Nanobody design against a Chloroflexota UspA domain

The target is a UspA (universal stress protein A) domain-containing protein from Chloroflexota, and the sequence used may be only one domain of it.

Target: MSERILIPLDGSRSSEAAIYQVMNLLCDIKPTETTEIVLLEVIKPLVKHIPVEGGVVDISGEEDELEMMKDNACQYLKETTGKLKLMGVGVSCEVIVSQNGESTADTIIRAEKELNGNLVVMSLPEKHGLKHWTAHHMAETVLDKGSVPVIMVSAHN

Starting nanobody: QVQLVESGGGLVQAGGSLRLSCAASGSITRIFRMGWYRQAPGKQRELVAAIDIGGRTKYADSVKGRFTISRDNAKNTVYLQMNSLKPGDTAVYYCNLIASRDGDPEDYWGQGTQVTVSS

Computed backbone of the complex, before any changes:
Amino acid sequence: MSERILIPLDGSRSSEAAIYQVMNLLCDIKPTETTEIVLLEVIKPLVKHIPVEGGVVDISGEEDELEMMKDNACQYLKETTGKLKLMGVGVSCEVIVSQNGESTADTIIRAEKELNGNLVVMSLPEKHGLKHWTAHHMAETVLDKGSVPVIMVSAHN
Amino acid sequence: QVQLVESGGGLVQAGGSLRLSCAASGSITRIFRMGWYRQAPGKQRELVAAIDIGGRTKYADSVKGRFTISRDNAKNTVYLQMNSLKPGDTAVYYCNLIASRDGDPEDYWGQGTQVTVSS
């Protein structure tokens, strides 16, 4: 049976902890040759905050800035796949751009359907605080409103 | 907290040269692009030059051939070599960083360094 495991990444060491936990899981359950891992990154279009007299003006980022961010994400994901290819499973990468009004969680949920994902594995930062709470809330949203199971892992090992 | 520290501004005669530098520090997960904007009195802030993490550069038409942007990835530092300076280049020059700390990319700004070109 085919399995497609989605791992959202953002370039941080904490998000990459999910990669190691997926590797540990695959060792324990002995994956089939049809198991595929999809490393994905959500890119939100940039909103620039231009200082002006009396305040700040928010404007949309330029189209070439969005394309630059997509290219950088693609390069990051490709460089990251090397660790997983040693496991003998298929590895692919996807860059997904948020649509108008989408949160990061909404974009991941959309990717579940577009990429035919069966499982999402997300990592949480080790420590309490705003980053940990925000990541936990995002993972809960993906679980509650998405269509597939979510595994949340700690960034420490 | 992200910090951008500019240096290298000053007063120079027309036709002269200056080299600006900007070092980025703090909790940065990923850098996408660094660059320089400038703002003359009574004018809007405008892009001068930018360089992305892959080395691709962009320049304002008014500075092409005179200014060169470069970077040192190990130090998260960007440089702007400004040659053949004109009085019209007089402005406050601001370092700009597009980076992520804990999620979505944002832009960050330095405090600015004054460049004054006398005729």

The site spans a helical face from target D64 to Y76, a strand from V47 to P51, and nearby residues including E41, L46 and K131. Numbering is sequential along each chain rather than by an antibody scheme, and all mutations are in the nanobody. Every structure and outcome here is a computed prediction, plausible but untested by experiment.

1. The first round makes F32M in CDR1, where the phenylalanine rests against target M68, M69 and N72. The mutation is predicted to leave binding about the same, and the starting design stays. Methionine still packs on M68 and M69, and its backbone hydrogen-bonds to N72. A long, flexible, nonpolar side chain can apparently stand in for the ring.

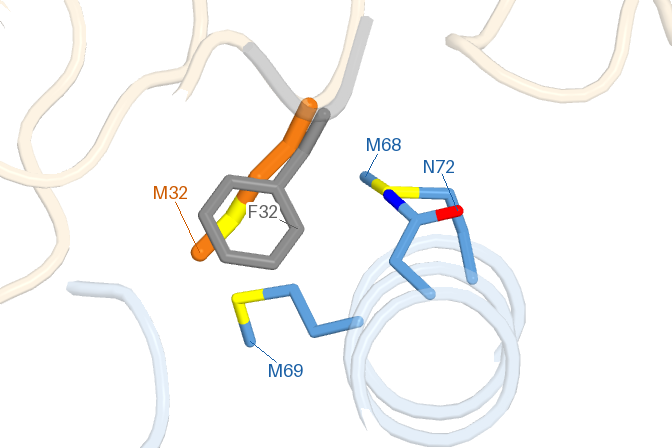
F32M beside target M68, M69 and N72, with the old side chain in gray, the new one in orange and target residues in blue, as in all close-ups. Dashes in these pictures mark polar contacts in a single prediction; a bond that most other predictions lack is treated as absent in the text.

2. D52L replaces a CDR2 aspartate that packs on target M68. The design ranks far worse and is set aside. The model no longer places the nanobody with confidence, so there are no new contacts to read. Leucine might seem a natural partner for methionine, but its bulk probably does not fit here.

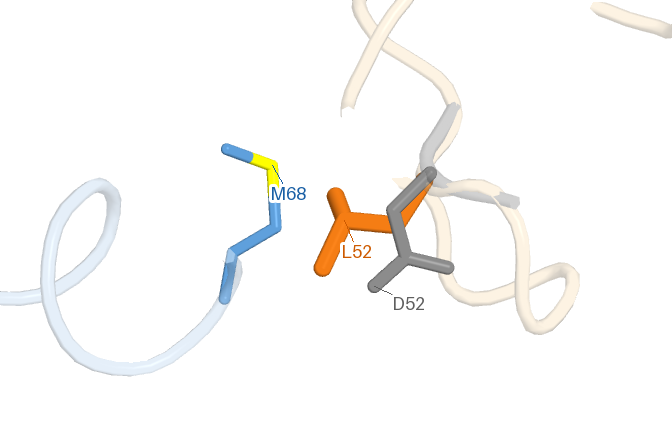
D52L with target M68.

3. S100N alters a CDR3 serine that has no steady contact with the target. The ranking hardly moves, and serine is retained. Asparagine finds no lasting partner either, which suggests that the position contributes little, although nearby contacts shift.

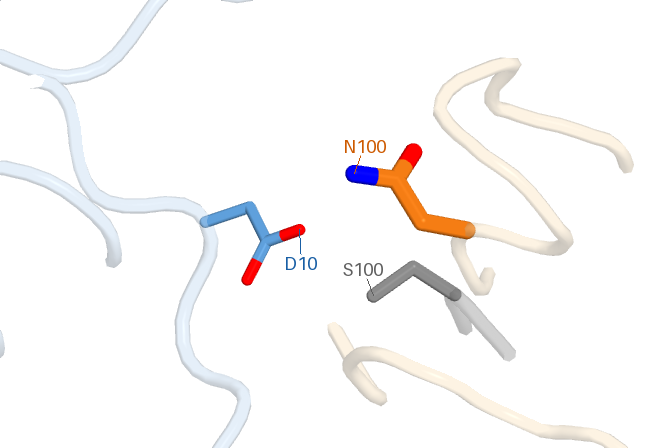
S100N with target D10.

4. In CDR3, I98 lies against target L46 and E65, and this round tries I98R. The mutation is expected to hurt and is dropped. No reliable pose emerges. Arginine could in principle pair with E65, but it likely brings a long, charged group into a spot better suited to compact nonpolar packing on L46.

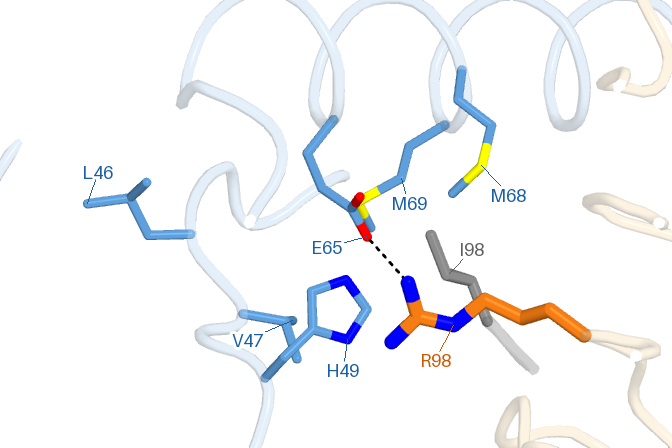
I98R among target L46, V47, H49, E65, M68 and M69.

5. R33P removes a CDR1 arginine that packs on target E65 and M68 and forms a salt bridge with E65, while lying near the like charge of target K48. The design ranks worse, so arginine stays. The placement of the nanobody becomes uncertain. Proline probably cannot reach across the surface that arginine covers, and it may also distort the backbone.

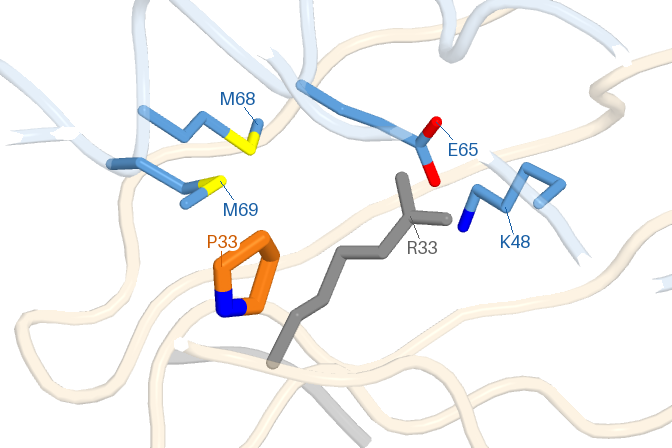
R33P near target K48, E65, M68 and M69.

6. I53N changes a CDR2 isoleucine that packs on target N72. It is predicted to boost binding, and the variant becomes the best design so far. The asparagine only grazes N72. Elsewhere in the nanobody, P105 gains packing on target K44, while R33 stops packing on E65 and Y37 loses its hydrogen bond to K48. These contacts do not explain the gain, though a polar side chain may suit a partly exposed position.

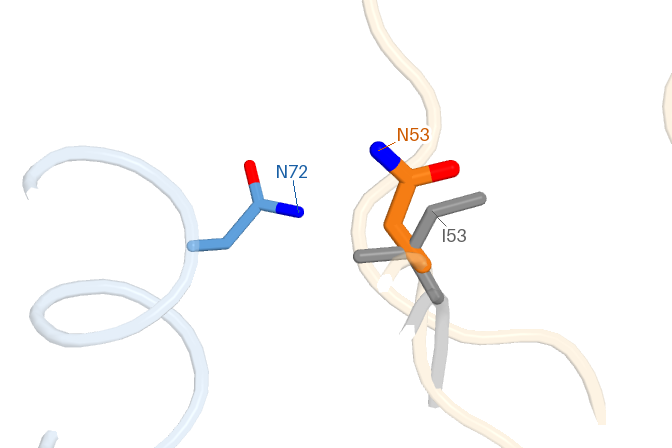
I53N beside target N72.

7. D107 in CDR3 packs on target K48, forms a salt bridge with it and hydrogen-bonds to the backbone of H49. With D107W, the design ranks far worse than the best design so far and is discarded. The model cannot settle on a bound arrangement. Tryptophan removes the negative charge and adds a large ring, probably disrupting a close polar fit along the target strand.

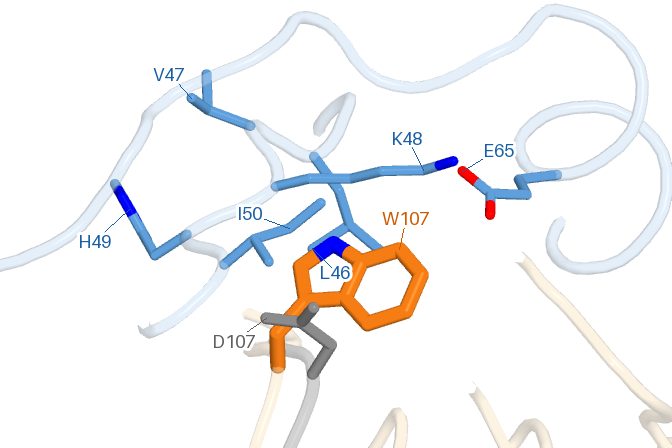
D107W with target L46, V47, K48, H49, I50 and E65.

8. This round returns to the aspartate resting on target M68, with D52S. Predicted binding is essentially unchanged, and the mutation is not carried forward. Serine also packs on M68. Nearby, nanobody R33 gains a salt bridge with target D64, while F32 loses its packing on M68. The position seems to need no negative charge and to accept a small side chain more readily than leucine.

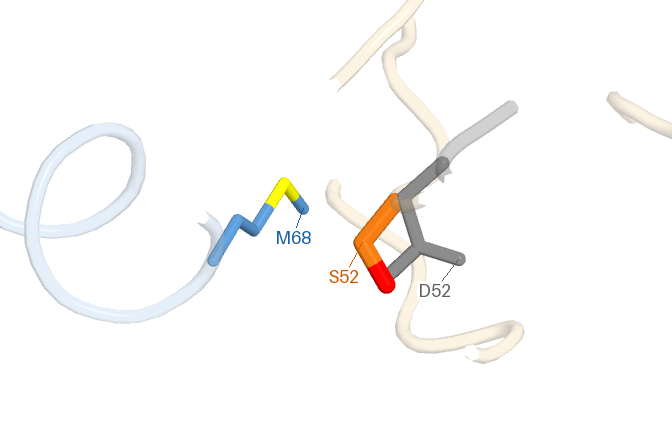
D52S with target M68.

9. R101L replaces a CDR3 arginine that just brushes target K131. The design ranks about level with the best design so far, which stands. Leucine is similarly remote from K131. Since exchanging a charged side chain for a nonpolar one matters so little, the position is probably peripheral.

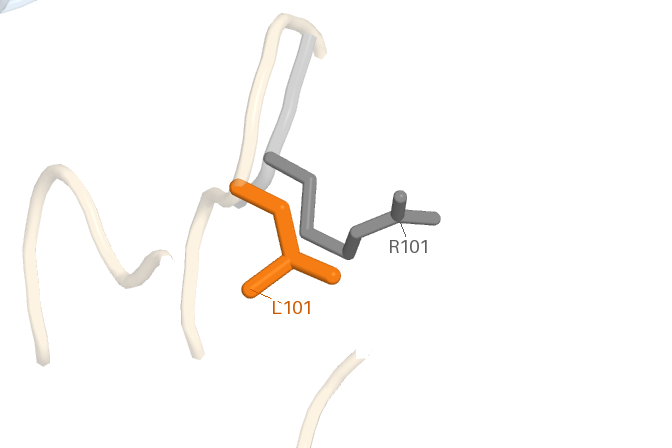
R101L, with no target residue close enough to be drawn.

10. N96D puts a negative charge on a CDR3 residue that makes only glancing contact with target K48. It is predicted to diminish binding and is rejected. The aspartate does form a salt bridge with K48, but nanobody D107 loses its own bridge to that lysine. The two acids may compete for one partner, so the added charge merely relocates an interaction.

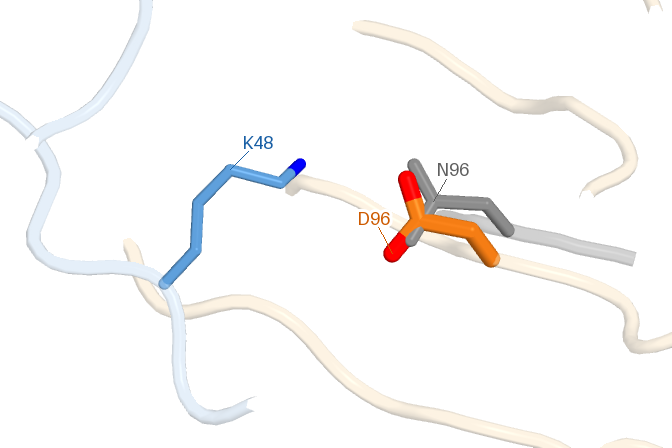
N96D beside target K48.

11. R30 in CDR1 forms a salt bridge with target E41, hydrogen-bonds to the side chain and backbone of N72, and lies against Y76. The mutation R30L is expected to hurt greatly, and arginine is kept. No dependable pose remains. Leucine is shorter and can supply neither the charge nor the side-chain hydrogen bonds, so arginine likely anchors this end of the site.

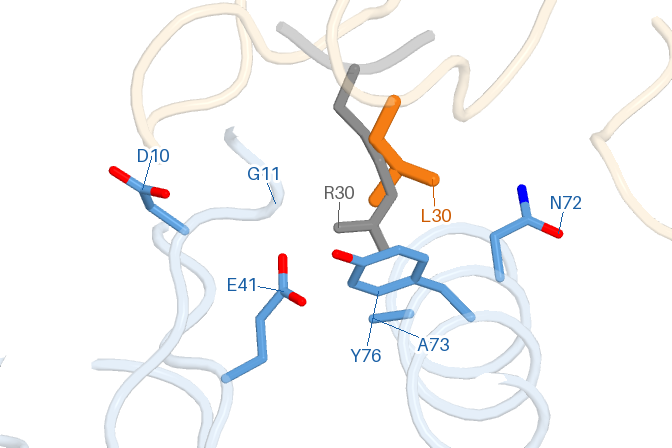
R30L among target D10, G11, E41, N72, A73 and Y76.

12. R33F revisits the arginine that forms a salt bridge with target E65, packs on M68 and sits near K48. The mutation is expected to help, and it joins I53N in the best design so far. The ring packs on L46, E65, M68 and M69. Nanobody Y37 regains its hydrogen bond to K48, and the I31 backbone forms one to N72, although F32 loses contact with M68. Broad nonpolar packing, which proline probably cannot offer, and relief of the repulsion with K48 appear to outweigh the lost salt bridge.

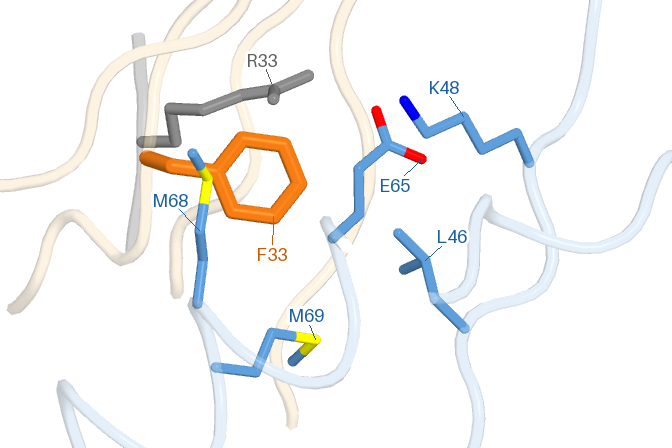
R33F among target L46, K48, E65, M68 and M69.

13. T57V swaps a hydroxyl for a methyl group on a CDR2 residue that scarcely reaches target M68. The design ranks worse, and threonine remains. Valine touches M68 just as lightly, so the contacts offer no explanation. The hydroxyl may matter to the nanobody's own structure or solvation.

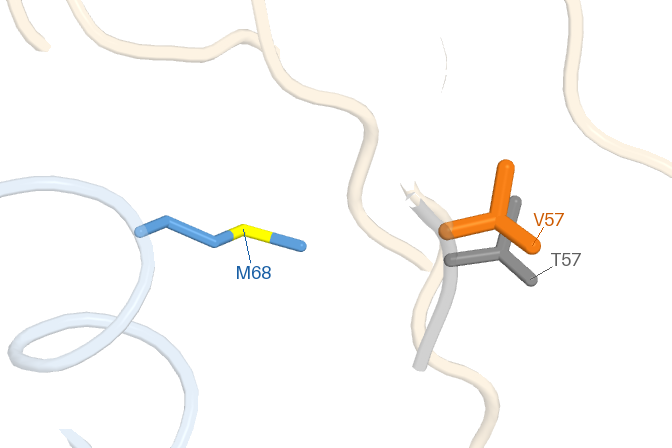
T57V with target M68.

14. D52G removes the side chain of the aspartate, which in the current design packs on target M68 and lies near the like charge of D71. It ranks better and is adopted alongside I53N and R33F. Glycine has little contact with M68, but nanobody R56 now packs on target E67 and M68. The vacated space may let CDR2 settle against the helix. Since serine also removes the charge without a gain, and leucine fares far worse, size probably matters more than charge, though both were tried in earlier backgrounds.

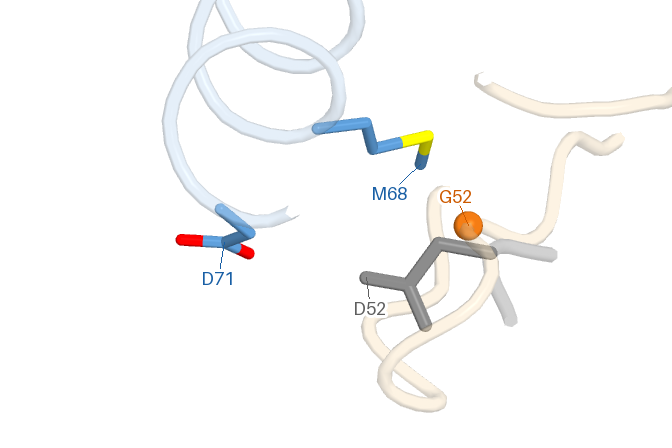
D52G near target M68 and D71.

15. F32L changes the CDR1 ring, which now packs on target M69 and N72. It is predicted to diminish binding sharply and is not kept. Leucine holds on to M69 but loses N72. In CDR3, I98 and P105 both lose contact with M69, and D102 loses its salt bridge with K131. Leucine's shorter, branched side chain may fail to support the surrounding fit, whereas methionine, tolerated in the starting design, has more reach.

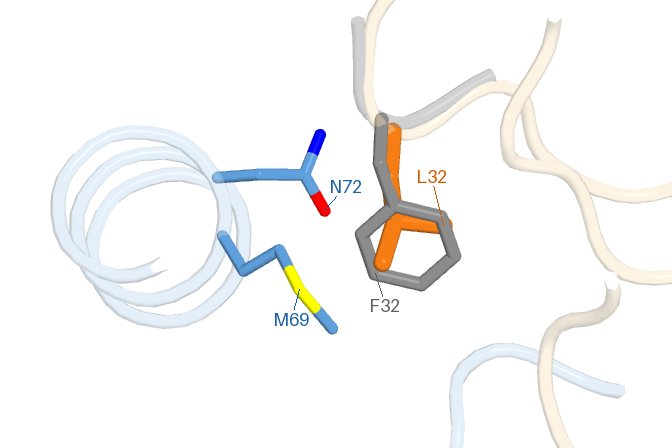
F32L beside target M69 and N72.

The best design overall is that of round 14, carrying R33F, D52G and I53N. It ranks far better than the starting nanobody, and its interface is predicted with confidence.

Final nanobody: QVQLVESGGGLVQAGGSLRLSCAASGSITRIFFMGWYRQAPGKQRELVAAIGNGGRTKYADSVKGRFTISRDNAKNTVYLQMNSLKPGDTAVYYCNLIASRDGDPEDYWGQGTQVTVSS

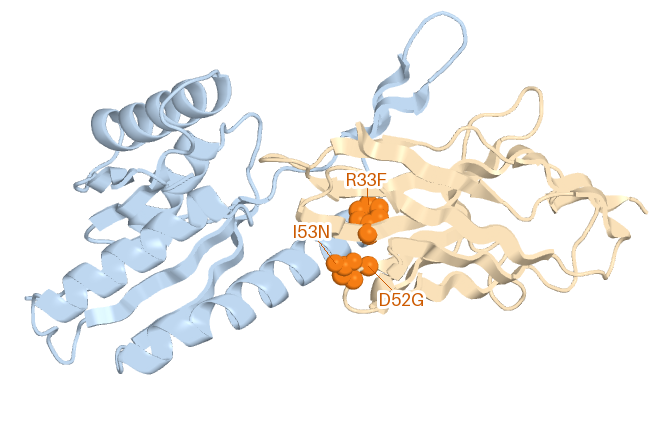
The final complex, with the target in pale blue, the nanobody in pale orange and side chains that differ from the start as orange spheres.

The predictions favor a nonpolar center held between polar anchors. Target L46, M68 and M69 form the central patch, covered by a ring at nanobody position 33, a ring or possibly methionine at 32, and isoleucine at 98. At one end, nanobody R30 supplies a long, positive, hydrogen-bonding side chain for target E41 and N72. At the other, D107 provides a small acidic group beside target K48 and H49, supported by Y37, N96 and W109. Salt bridges from nanobody R56, K58 and D102 to target D71, D64 and K131 complete the modelled rim, though no round tests them directly.

In CDR2, the predictions favor glycine at 52, asparagine at 53 and threonine at 57, while CDR3 positions 100 and 101 appear tolerant. They argue against leucine at 30, 32 or 52, proline at 33, arginine at 98, a bulky ring at 107, and a second acid at 96 competing for target K48.